# Reshaping a nanobody against octopus gamma-glutamylcyclotransferase

The nanobody covered a surface of octopus gamma-glutamylcyclotransferase where helices, strands and loops came together. Its CDR3 loop lay along a strand and the loop following it, while CDR2 faced a helix near the target's C terminus. All structures and effects on binding described here were computed predictions, not measurements.

Target sequence: MTGTFFYFAFGSNLLKERLLINNKTAIFKTVAKLENYCLKFAHKSITWCGHAATIVESKHDVVWGVVYEMNTSNMDSLDKQEGVDQNIYRPIEVRVKSMNDVTYDCRTYQLLGRDFGDPSPQYKDIIVRGALASGIPNDYIEFLKSIPDNGNKKKVPIYDEILSLLENSK

Starting nanobody: QVQLVETGGGLVQPGGSLKLSCAASGSDLPINLMGWYRQAPGKQRELVATMSYYGLIDSEDSVKGRFTISRDNAKNTVYLQMNSLKPEDTAVYYCNAQIWTFFGTEYWGQGTQVTVSS

Modelled complex:
């Protein structure tokens, strides 16, 4: 039997155009919050030239993100994209709540390592663009903008690709 | 797991031309970025040109107008047409490939020598 599952994104996949590069069947469902977690950045990414987004348990904190509905047939592909088979991210199940208090049980991904550091400015910009485009609360967007970055000045080819896709969005 | 095989290097006179080729094998995912770097003796490896799967190009200013990058996505192959070669272009040329998973994976070829000498 084929079916769907919910995926909770809190990093670059807040921007639908990023997610669709590798996940053509993803359908935006809603904006939602994950309670008792905070956003952190850990483990350097070659793709982003900086530390990648993760979530860490943290009482009284909230992570805002988006819920996508995806075909169950894409779960193995999504896990591979997150490096689950390389022990980089692990899949976890979380319960998130929309602004209208509807709950969703979602698959999401948490980094195994605690090698904390800063995102690149390019990565942060994609996260902020995704948050704006999906309608995440303004207070959280101001929080995202306030996150220190690593000042990377080297080209980030995926960032350029995404910007090009946004300009050519027919 | 991804392997890159470069061909097309050699010895050429100033003003001559060469075409480099790099074929990638062993990838289950699309190769998002392919390109060329070079390293002259005693110098650091430097970008020459890259091309994304969808055709976005980046290249070093000193080779613009002389070098043309292209790729055949069906063959997972990137090419570098080098015209008007100068002694300064003498280097080992390395193929580079990136797959844009969330952390990224980068692969390098073994390199091919290009020598421009009269």
């Amino acid at each position: 039997m084929t079916g769907t599952f919910f995926y909770f994104a809190f990093g670059s996949n807040l921007l639908k155009e990023r997610l669709l590069i590798n996940n053509k069947t993803a359908i935006f469902k809603t904006v939602a919050k994950l309670e008792n977690y905070c956003l952190k950045f850990a483990h350097k990414s070659i793709t982003w030239c900086g530390h990648a987004a993760t979530i860490v348990e943290s009482k009284h904190d909230v992570v805002w993100g988006v819920v996508y509905e995806m075909n169950t047939s894409n779960m193995d592909s999504l896990d591979k994209q997150e490096g689950v088979d390389q022990n980089i991210y692990r899949p976890i199940e979380v319960r998130v709540k929309s602004m209208n208090d509807v709950t969703y049980d979602c698959r999401t991904y948490q980094l195994l390592g605690r090698d904390f550091g800063d995102p690149s400015p390019q990565y942060k910009d994609i996260i902020v663009r995704g948050a704006l485009a999906s309608g995440i609360p303004n207070d959280y967007i101001e929080f995202l903008k306030s996150i220190p970055d690593n000042g990377n000045k080297k080209k980030v080819p995926i960032y350029d690709e995404i910007l090009s896709l946004l300009e050519n969005s027919k | 797991q991804v392997q890159l095989v470069e061909t097309g290097g050699g010895l050429v006179q100033p003003g001559g031309s060469l075409k480099l080729s790099c074929a990638a094998s062993g990838s289950d995912l699309p190769i998002n970025l392919m390109g060329w770097y070079r390293q002259a003796p005693g110098k650091q490896r430097e970008l020459v040109a890259t091309m994304s799967y969808y055709g976005l190009i980046d290249s070093e200013d000193s080779v613009k107008g002389r070098f043309t990058i292209s790729r055949d996505n069906a063959k997972n192959t990137v090419y570098l047409q080098m015209n008007s070669l100068k002694p300064e272009d003498t280097a080992v040329y390395y193929c580079n490939a990136q797959i844009w998973t969330f952390f990224g994976t980068e692969y390098w070829g073994q390199g091919t020598q290009v020598t421009v000498s009269s």

Residues are numbered sequentially along each chain, not by an antibody scheme. Each round was built on, and compared with, the best design so far, called the reference.

## Round 1: P30I + F103A

Binder Pro30, in CDR1, had no steady target contact. Phe103, in CDR3, rested against target His43, Ile88, Tyr89 and Leu111, and its backbone hydrogen-bonded to Ser45, Ile46 and Thr47. P30I + F103A was expected to strengthen the complex, and this design became the reference.

Ile30 grazed target Ile21 and Asn22, while Ala103 kept the Ile46 bond and the Ile88 contact. These contacts did not explain the gain, and neither replacement could be credited alone.

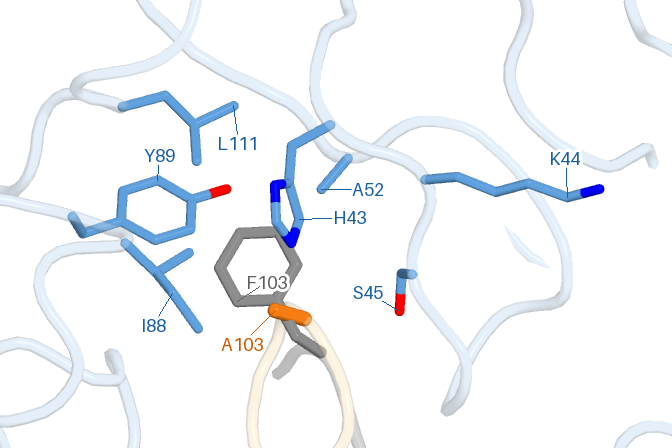
F103A is shown with the old side chain gray, the new one orange and target residues, including His43, Ile88 and Tyr89, blue. Only one of the repeated predictions is pictured each time, with dashes for its possible hydrogen bonds; the discussion ignores those that don't recur across predictions.

## Round 2: Y54R

Binder Tyr54, in CDR2, hydrogen-bonded to target Lys24 and the Ile21 backbone and leaned on Glu161. With Y54R, the binder was expected to bind more tightly, and the replacement was carried forward.

Arg54 formed a salt bridge with target Glu161, hydrogen-bonded to Ser164 and lay against Leu165. Its long, positive side chain probably suited this acidic helix better than a neutral ring.

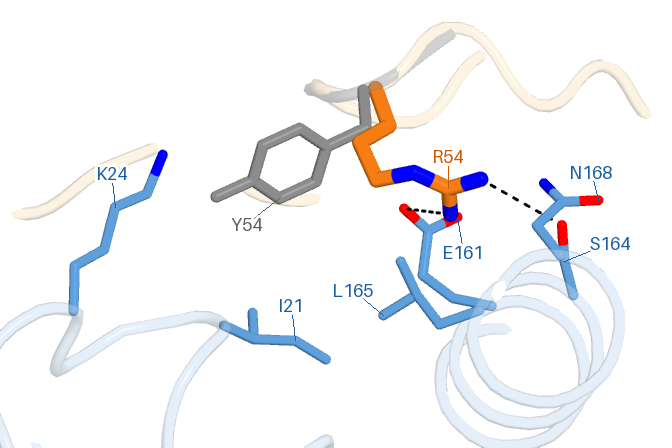
Y54R is shown with target Ile21, Lys24, Glu161, Ser164 and Leu165.

## Round 3: I99R

Binder Ile99, in CDR3, only brushed target Thr47. For the binder carrying I99R, predicted association was about on par with the reference, which stayed unchanged.

Arg99 touched Thr47 just as lightly, and its charge apparently found no partner. The binder's Asp28 salt bridge to target Lys80 and its Arg54 bond to target Ser164 disappeared without evident cost.

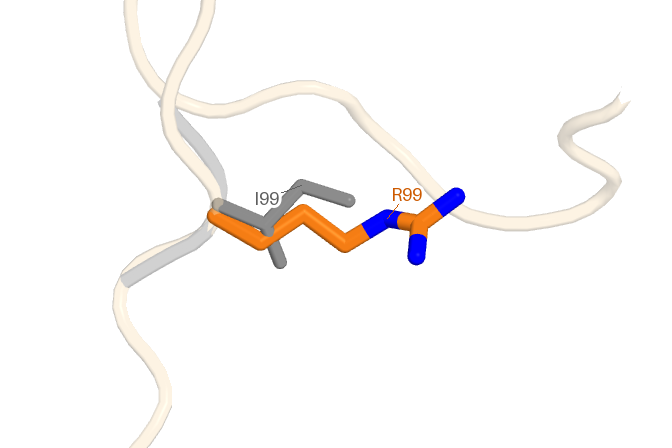
I99R is shown with no target residue close enough to be drawn.

## Round 4: W100Y

Binder Trp100, in CDR3, nestled against target Thr47, Pro157, Ile158 and Glu161, with a backbone hydrogen bond to Arg18. W100Y was expected to weaken the complex and was discarded.

Tyr100 gained a hydrogen bond to Glu161 but no longer reached Pro157. Binder Ser52 and Arg54 lost their polar links to Glu161, and Arg54 sat near the like charge of target Lys24. The smaller ring probably covered less surface while unsettling its neighbors.

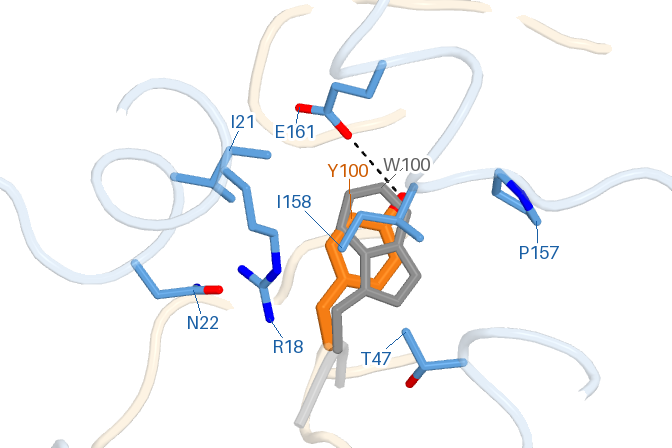
W100Y is shown with target Arg18, Thr47, Pro157, Ile158 and Glu161.

## Round 5: W100V + T101H

Binder Trp100 spanned target Thr47 and the C-terminal helix. Its neighbor Thr101 touched target Gln81 and bonded through its backbone to Thr47. With W100V + T101H, the binder was expected to bind less tightly, so the reference stood.

The nanobody shifted on the target. Val100 contacted only Arg18, His101 hydrogen-bonded to target Arg18 and Gln81, and CDR1 traded target Lys80 for Ile21 and Asn22. Losing the large ring may have caused the shift, although the replacements were not separated.

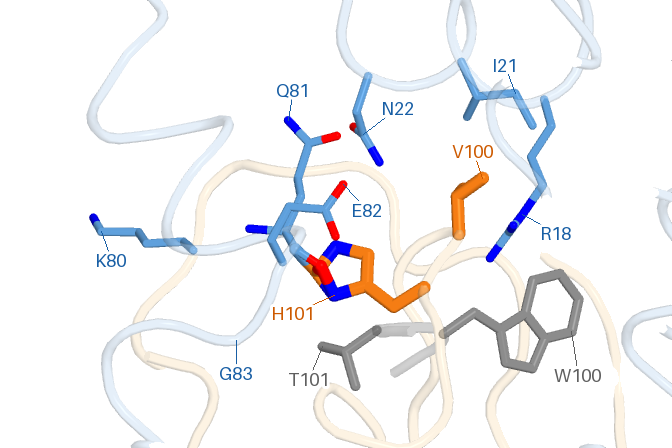
W100V + T101H is shown with target Arg18, Ile21, Asn22, Lys80 and Gln81.

## Round 6: D58L + W100D

Binder Asp58, in CDR2, lay against target Lys155, while binder Trp100 covered nearby Pro157 and Ile158 of the target. For the binder carrying D58L + W100D, predicted association was strongly disfavored relative to the reference, and both replacements were dropped.

Leu58 met target Pro157 and Asp160. Asp100 formed a salt bridge with target Arg18 and a hydrogen bond with Asn22. These polar links probably could not replace tryptophan's broad packing, though Leu58 may have shared the blame.

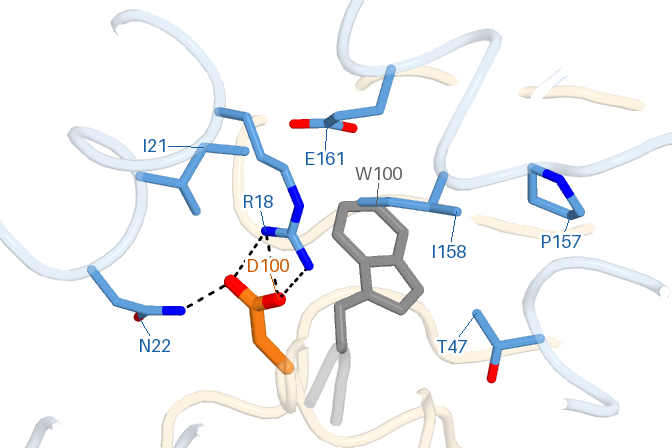
W100D is shown with target Arg18, Asn22, Pro157 and Ile158.

## Round 7: S52A

Binder Ser52, in CDR2, hydrogen-bonded to target Glu161. S52A was expected to weaken the complex and was not kept.

Ala52 scarcely reached Glu161, suggesting that the missing hydroxyl had been useful. A backbone bond from binder Ala103 to target Ser45, present in the reference, also disappeared.

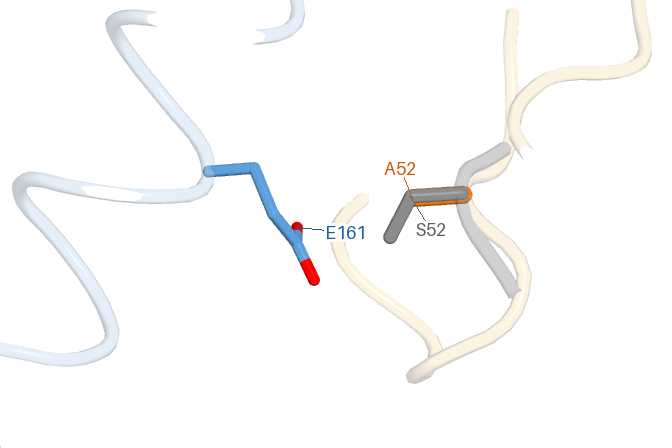
S52A is shown beside target Glu161.

## Round 8: S52K

Lysine next took the place of binder Ser52 and its hydrogen bond to target Glu161. With S52K, the binder was expected to bind far less tightly, and serine was retained.

Lys52 formed a salt bridge with Glu161 and bonded to the target's Pro157 backbone, while binder Leu56 lost contact with target Asp160. The new bonds did not explain the loss, but the long side chain may have crowded a site suited to serine.

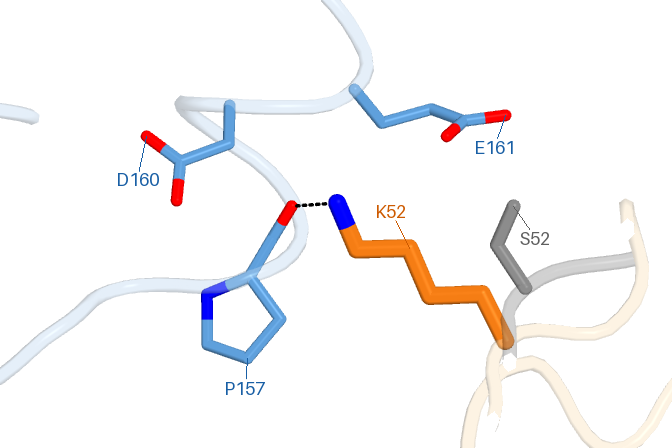
S52K is shown with target Pro157, Asp160 and Glu161.

## Round 9: G104A

Binder Gly104, in CDR3, skimmed target Ser45, Ile46 and Thr47. For the binder carrying G104A, predicted association was strongly disfavored, and the reference remained.

Ala104 pressed against Ile46 and Thr47. Binder Phe102 and Ala103 lost their backbone bonds to Ser45, and Ala103 also lost its bond to Ile46. Even a methyl group apparently disturbed the close fit of the loop's backbone.

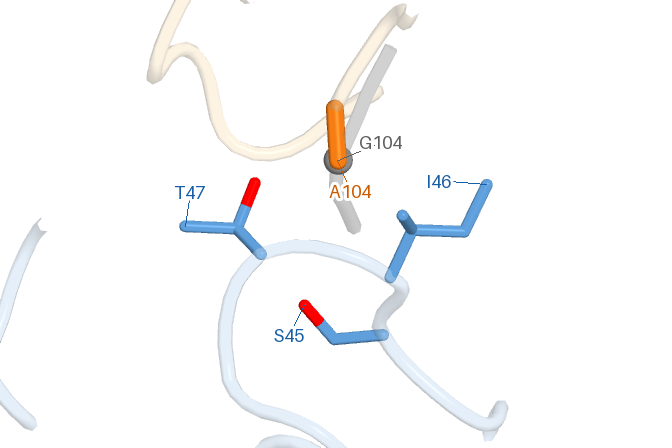
G104A is shown with target Ser45, Ile46 and Thr47.

## Round 10: S52T + T101F

Binder Ser52 bonded to target Glu161, and binder Thr101 engaged target Thr47 and Gln81. S52T + T101F was expected to weaken the complex greatly and was discarded.

Thr52 preserved the Glu161 bond. Phe101 still touched Gln81 but lost the backbone bond to Thr47, and binder Trp100 lost its bond to target Arg18. Added bulk may have displaced CDR3, crowded position 52, or both.

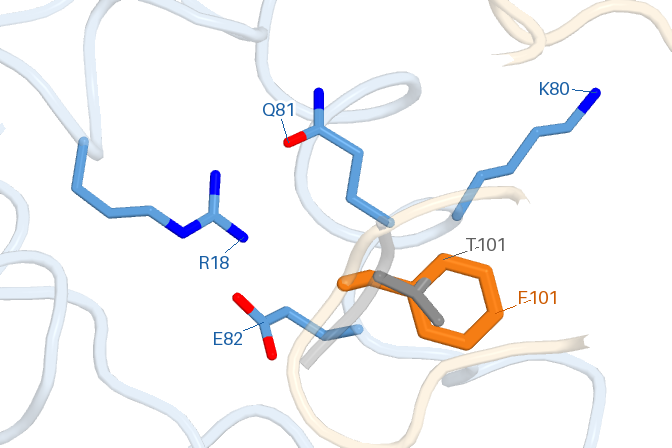
T101F is shown with target Arg18, Lys80, Gln81 and Glu82.

## Round 11: I99T

Binder Ile99 made only glancing contact with target Thr47. With I99T, the binder was expected to bind less tightly, so isoleucine stayed.

Thr99 made the same faint contact, and binder Leu56 gained one with target Glu161. The contacts did not explain why threonine fared worse where arginine had been tolerated.

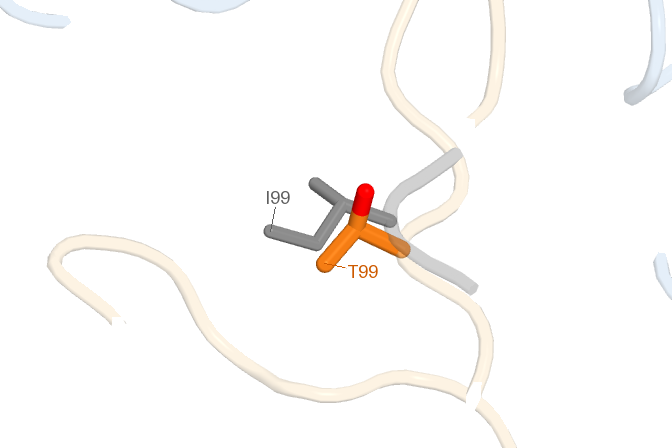
I99T is shown without target residues, none being near enough to draw.

## Round 12: A103L

Binder Ala103 touched target Ile88 and made backbone bonds to Ser45 and Ile46. For the binder carrying A103L, predicted association was favored over the reference, and this design took its place.

Leu103 fitted against target His43, Ser45, Ile88 and Tyr89, kept the backbone bonds and added one with Thr47. Its branched, nonpolar side chain probably filled space that alanine left empty, without straining the loop.

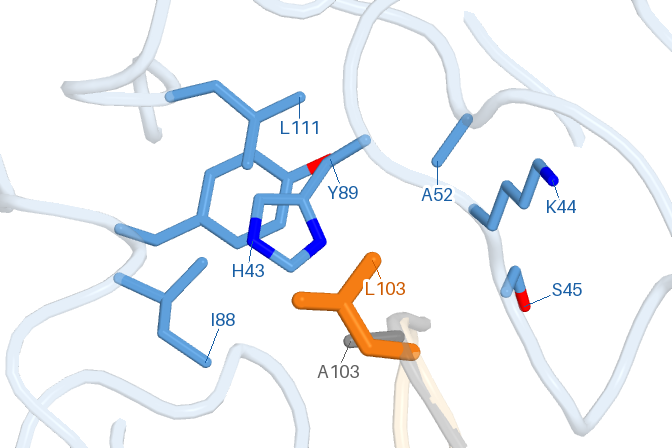
A103L is shown with target His43, Ser45, Ile88 and Tyr89.

## Round 13: L103Y

Binder Leu103 sat among target His43, Ser45, Ile88 and Tyr89. L103Y was expected to weaken the complex, and leucine was retained.

Tyr103 kept Ile88 and Tyr89 but left His43 for target Glu82 and Gly83, losing the Thr47 backbone bond. The longer, rigid side chain probably fitted less well, a reading compatible with the earlier removal of phenylalanine.

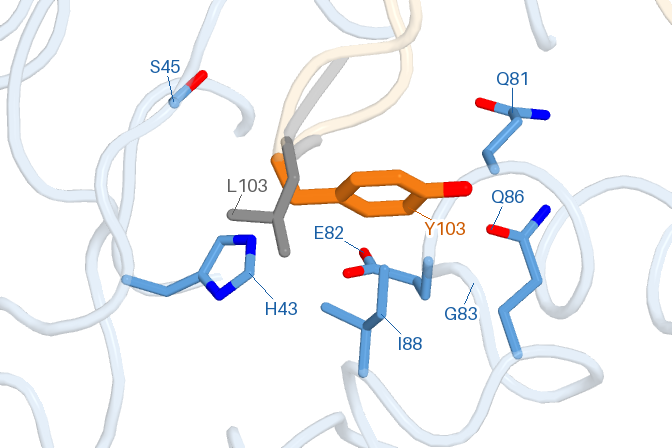
L103Y is shown with target His43, Ser45, Glu82, Gly83 and Ile88.

## Round 14: W100N

Binder Trp100 still rested on target Thr47, Pro157, Ile158 and Glu161. With W100N, the binder was expected to bind far less tightly, and the replacement was rejected.

The variant could not be placed reliably on the target, so no new contacts could be assigned. A small, polar amide presumably could not supply the anchoring surface of the indole ring.

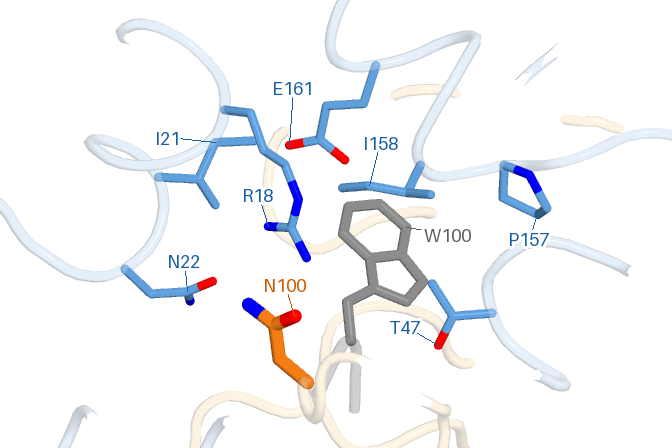
W100N is shown with target Arg18, Thr47, Pro157, Ile158 and Glu161.

## Round 15: F102V + G104L

Binder Phe102 lay against target Ala52, Ala53 and Tyr89, with backbone bonds to Ser45 and Gln81. Binder Gly104 bonded to target Thr47. For the binder carrying F102V + G104L, predicted association was strongly disfavored, and neither replacement was kept.

Val102 touched target Ile88 and Tyr89 but lost the alanines and Gln81. Leu104 pressed on target Ile46, and binder Leu103 lost its hold on Ser45. The disruption resembled that of G104A, so bulk at position 104 was a plausible cause, while valine's share remained unknown.

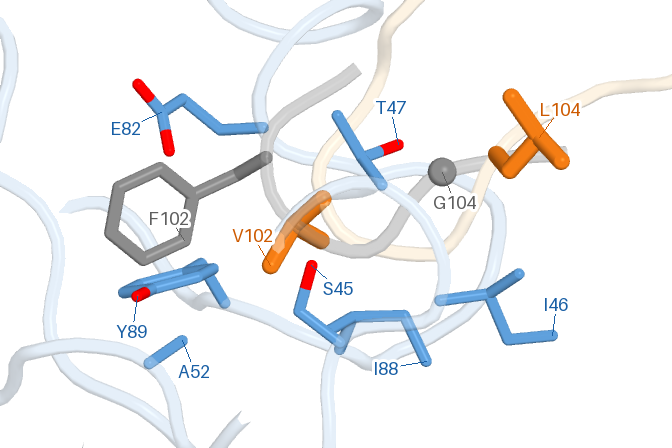
F102V + G104L is shown with target Ser45, Ile46, Thr47, Ala52 and Tyr89.

## Round 16: R54Y

Binder Arg54 paired with the charge of target Glu161 and lay along Leu165. R54Y, which restored the starting residue, was expected to weaken the complex, so arginine stayed.

Tyr54 again hydrogen-bonded to target Lys24 and the Ile21 backbone. Together with round 2, this reversal suggested that arginine's salt bridge and helix packing were worth more than those bonds.

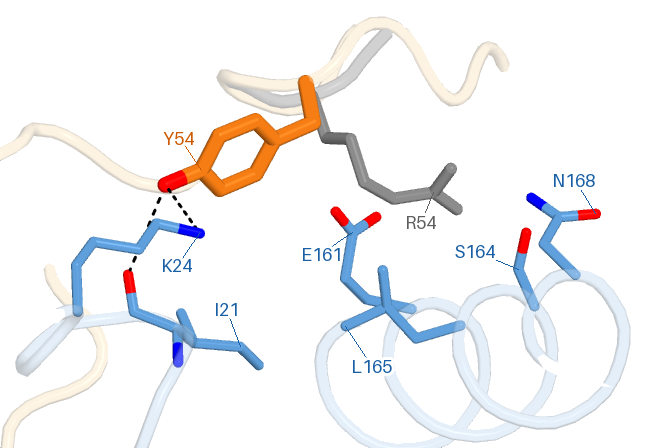
R54Y is shown with target Ile21, Lys24, Glu161 and Leu165.

## The resulting design: P30I + Y54R + F103L

The best design came from round 12. It was predicted to bind far better than the starting nanobody, and its interface was modelled with confidence.

Final nanobody: QVQLVETGGGLVQPGGSLKLSCAASGSDLIINLMGWYRQAPGKQRELVATMSYRGLIDSEDSVKGRFTISRDNAKNTVYLQMNSLKPEDTAVYYCNAQIWTFLGTEYWGQGTQVTVSS

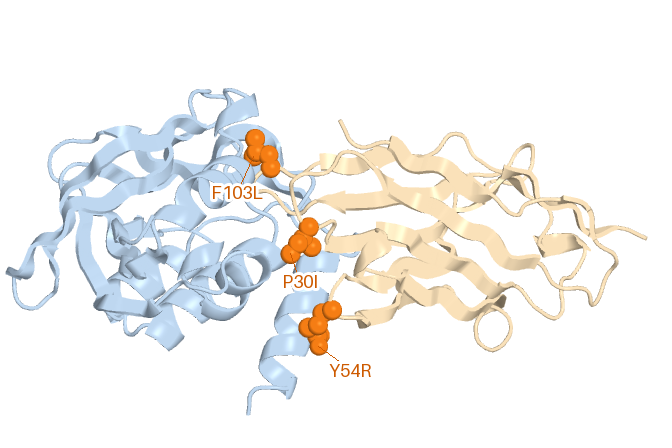
The whole final complex is shown with the target pale blue, the binder pale orange and the side chains that differ from the start as orange spheres.

## What this target wants from a binder

The predictions favored a CDR3 whose backbone hydrogen-bonded closely along target Ser45, Ile46 and Thr47. Binder position 100 did best with tryptophan, which reached across to target Pro157 and Ile158. Position 103 preferred medium-sized, nonpolar leucine to alanine or tyrosine, and position 104 preferred glycine. Binder Thr101 and Phe102 also carried the interface, although neither was replaced alone.

In CDR2, the predictions favored approaching target Glu161 with a small hydrogen-bond donor, Ser52, and a long, positive side chain, Arg54. Salt bridges from binder Asp28 and Asp58 to target Lys80 and Lys155, respectively, accompanied these contacts, but their separate value, like that of binder Ile30, was not established.

The predictions argued against smaller or polar residues at binder position 100, any bulk at 104, tyrosine at 103, threonine at 99, and alanine or lysine at 52. Even a new salt bridge did not rescue designs that seemed to fit the surface less well.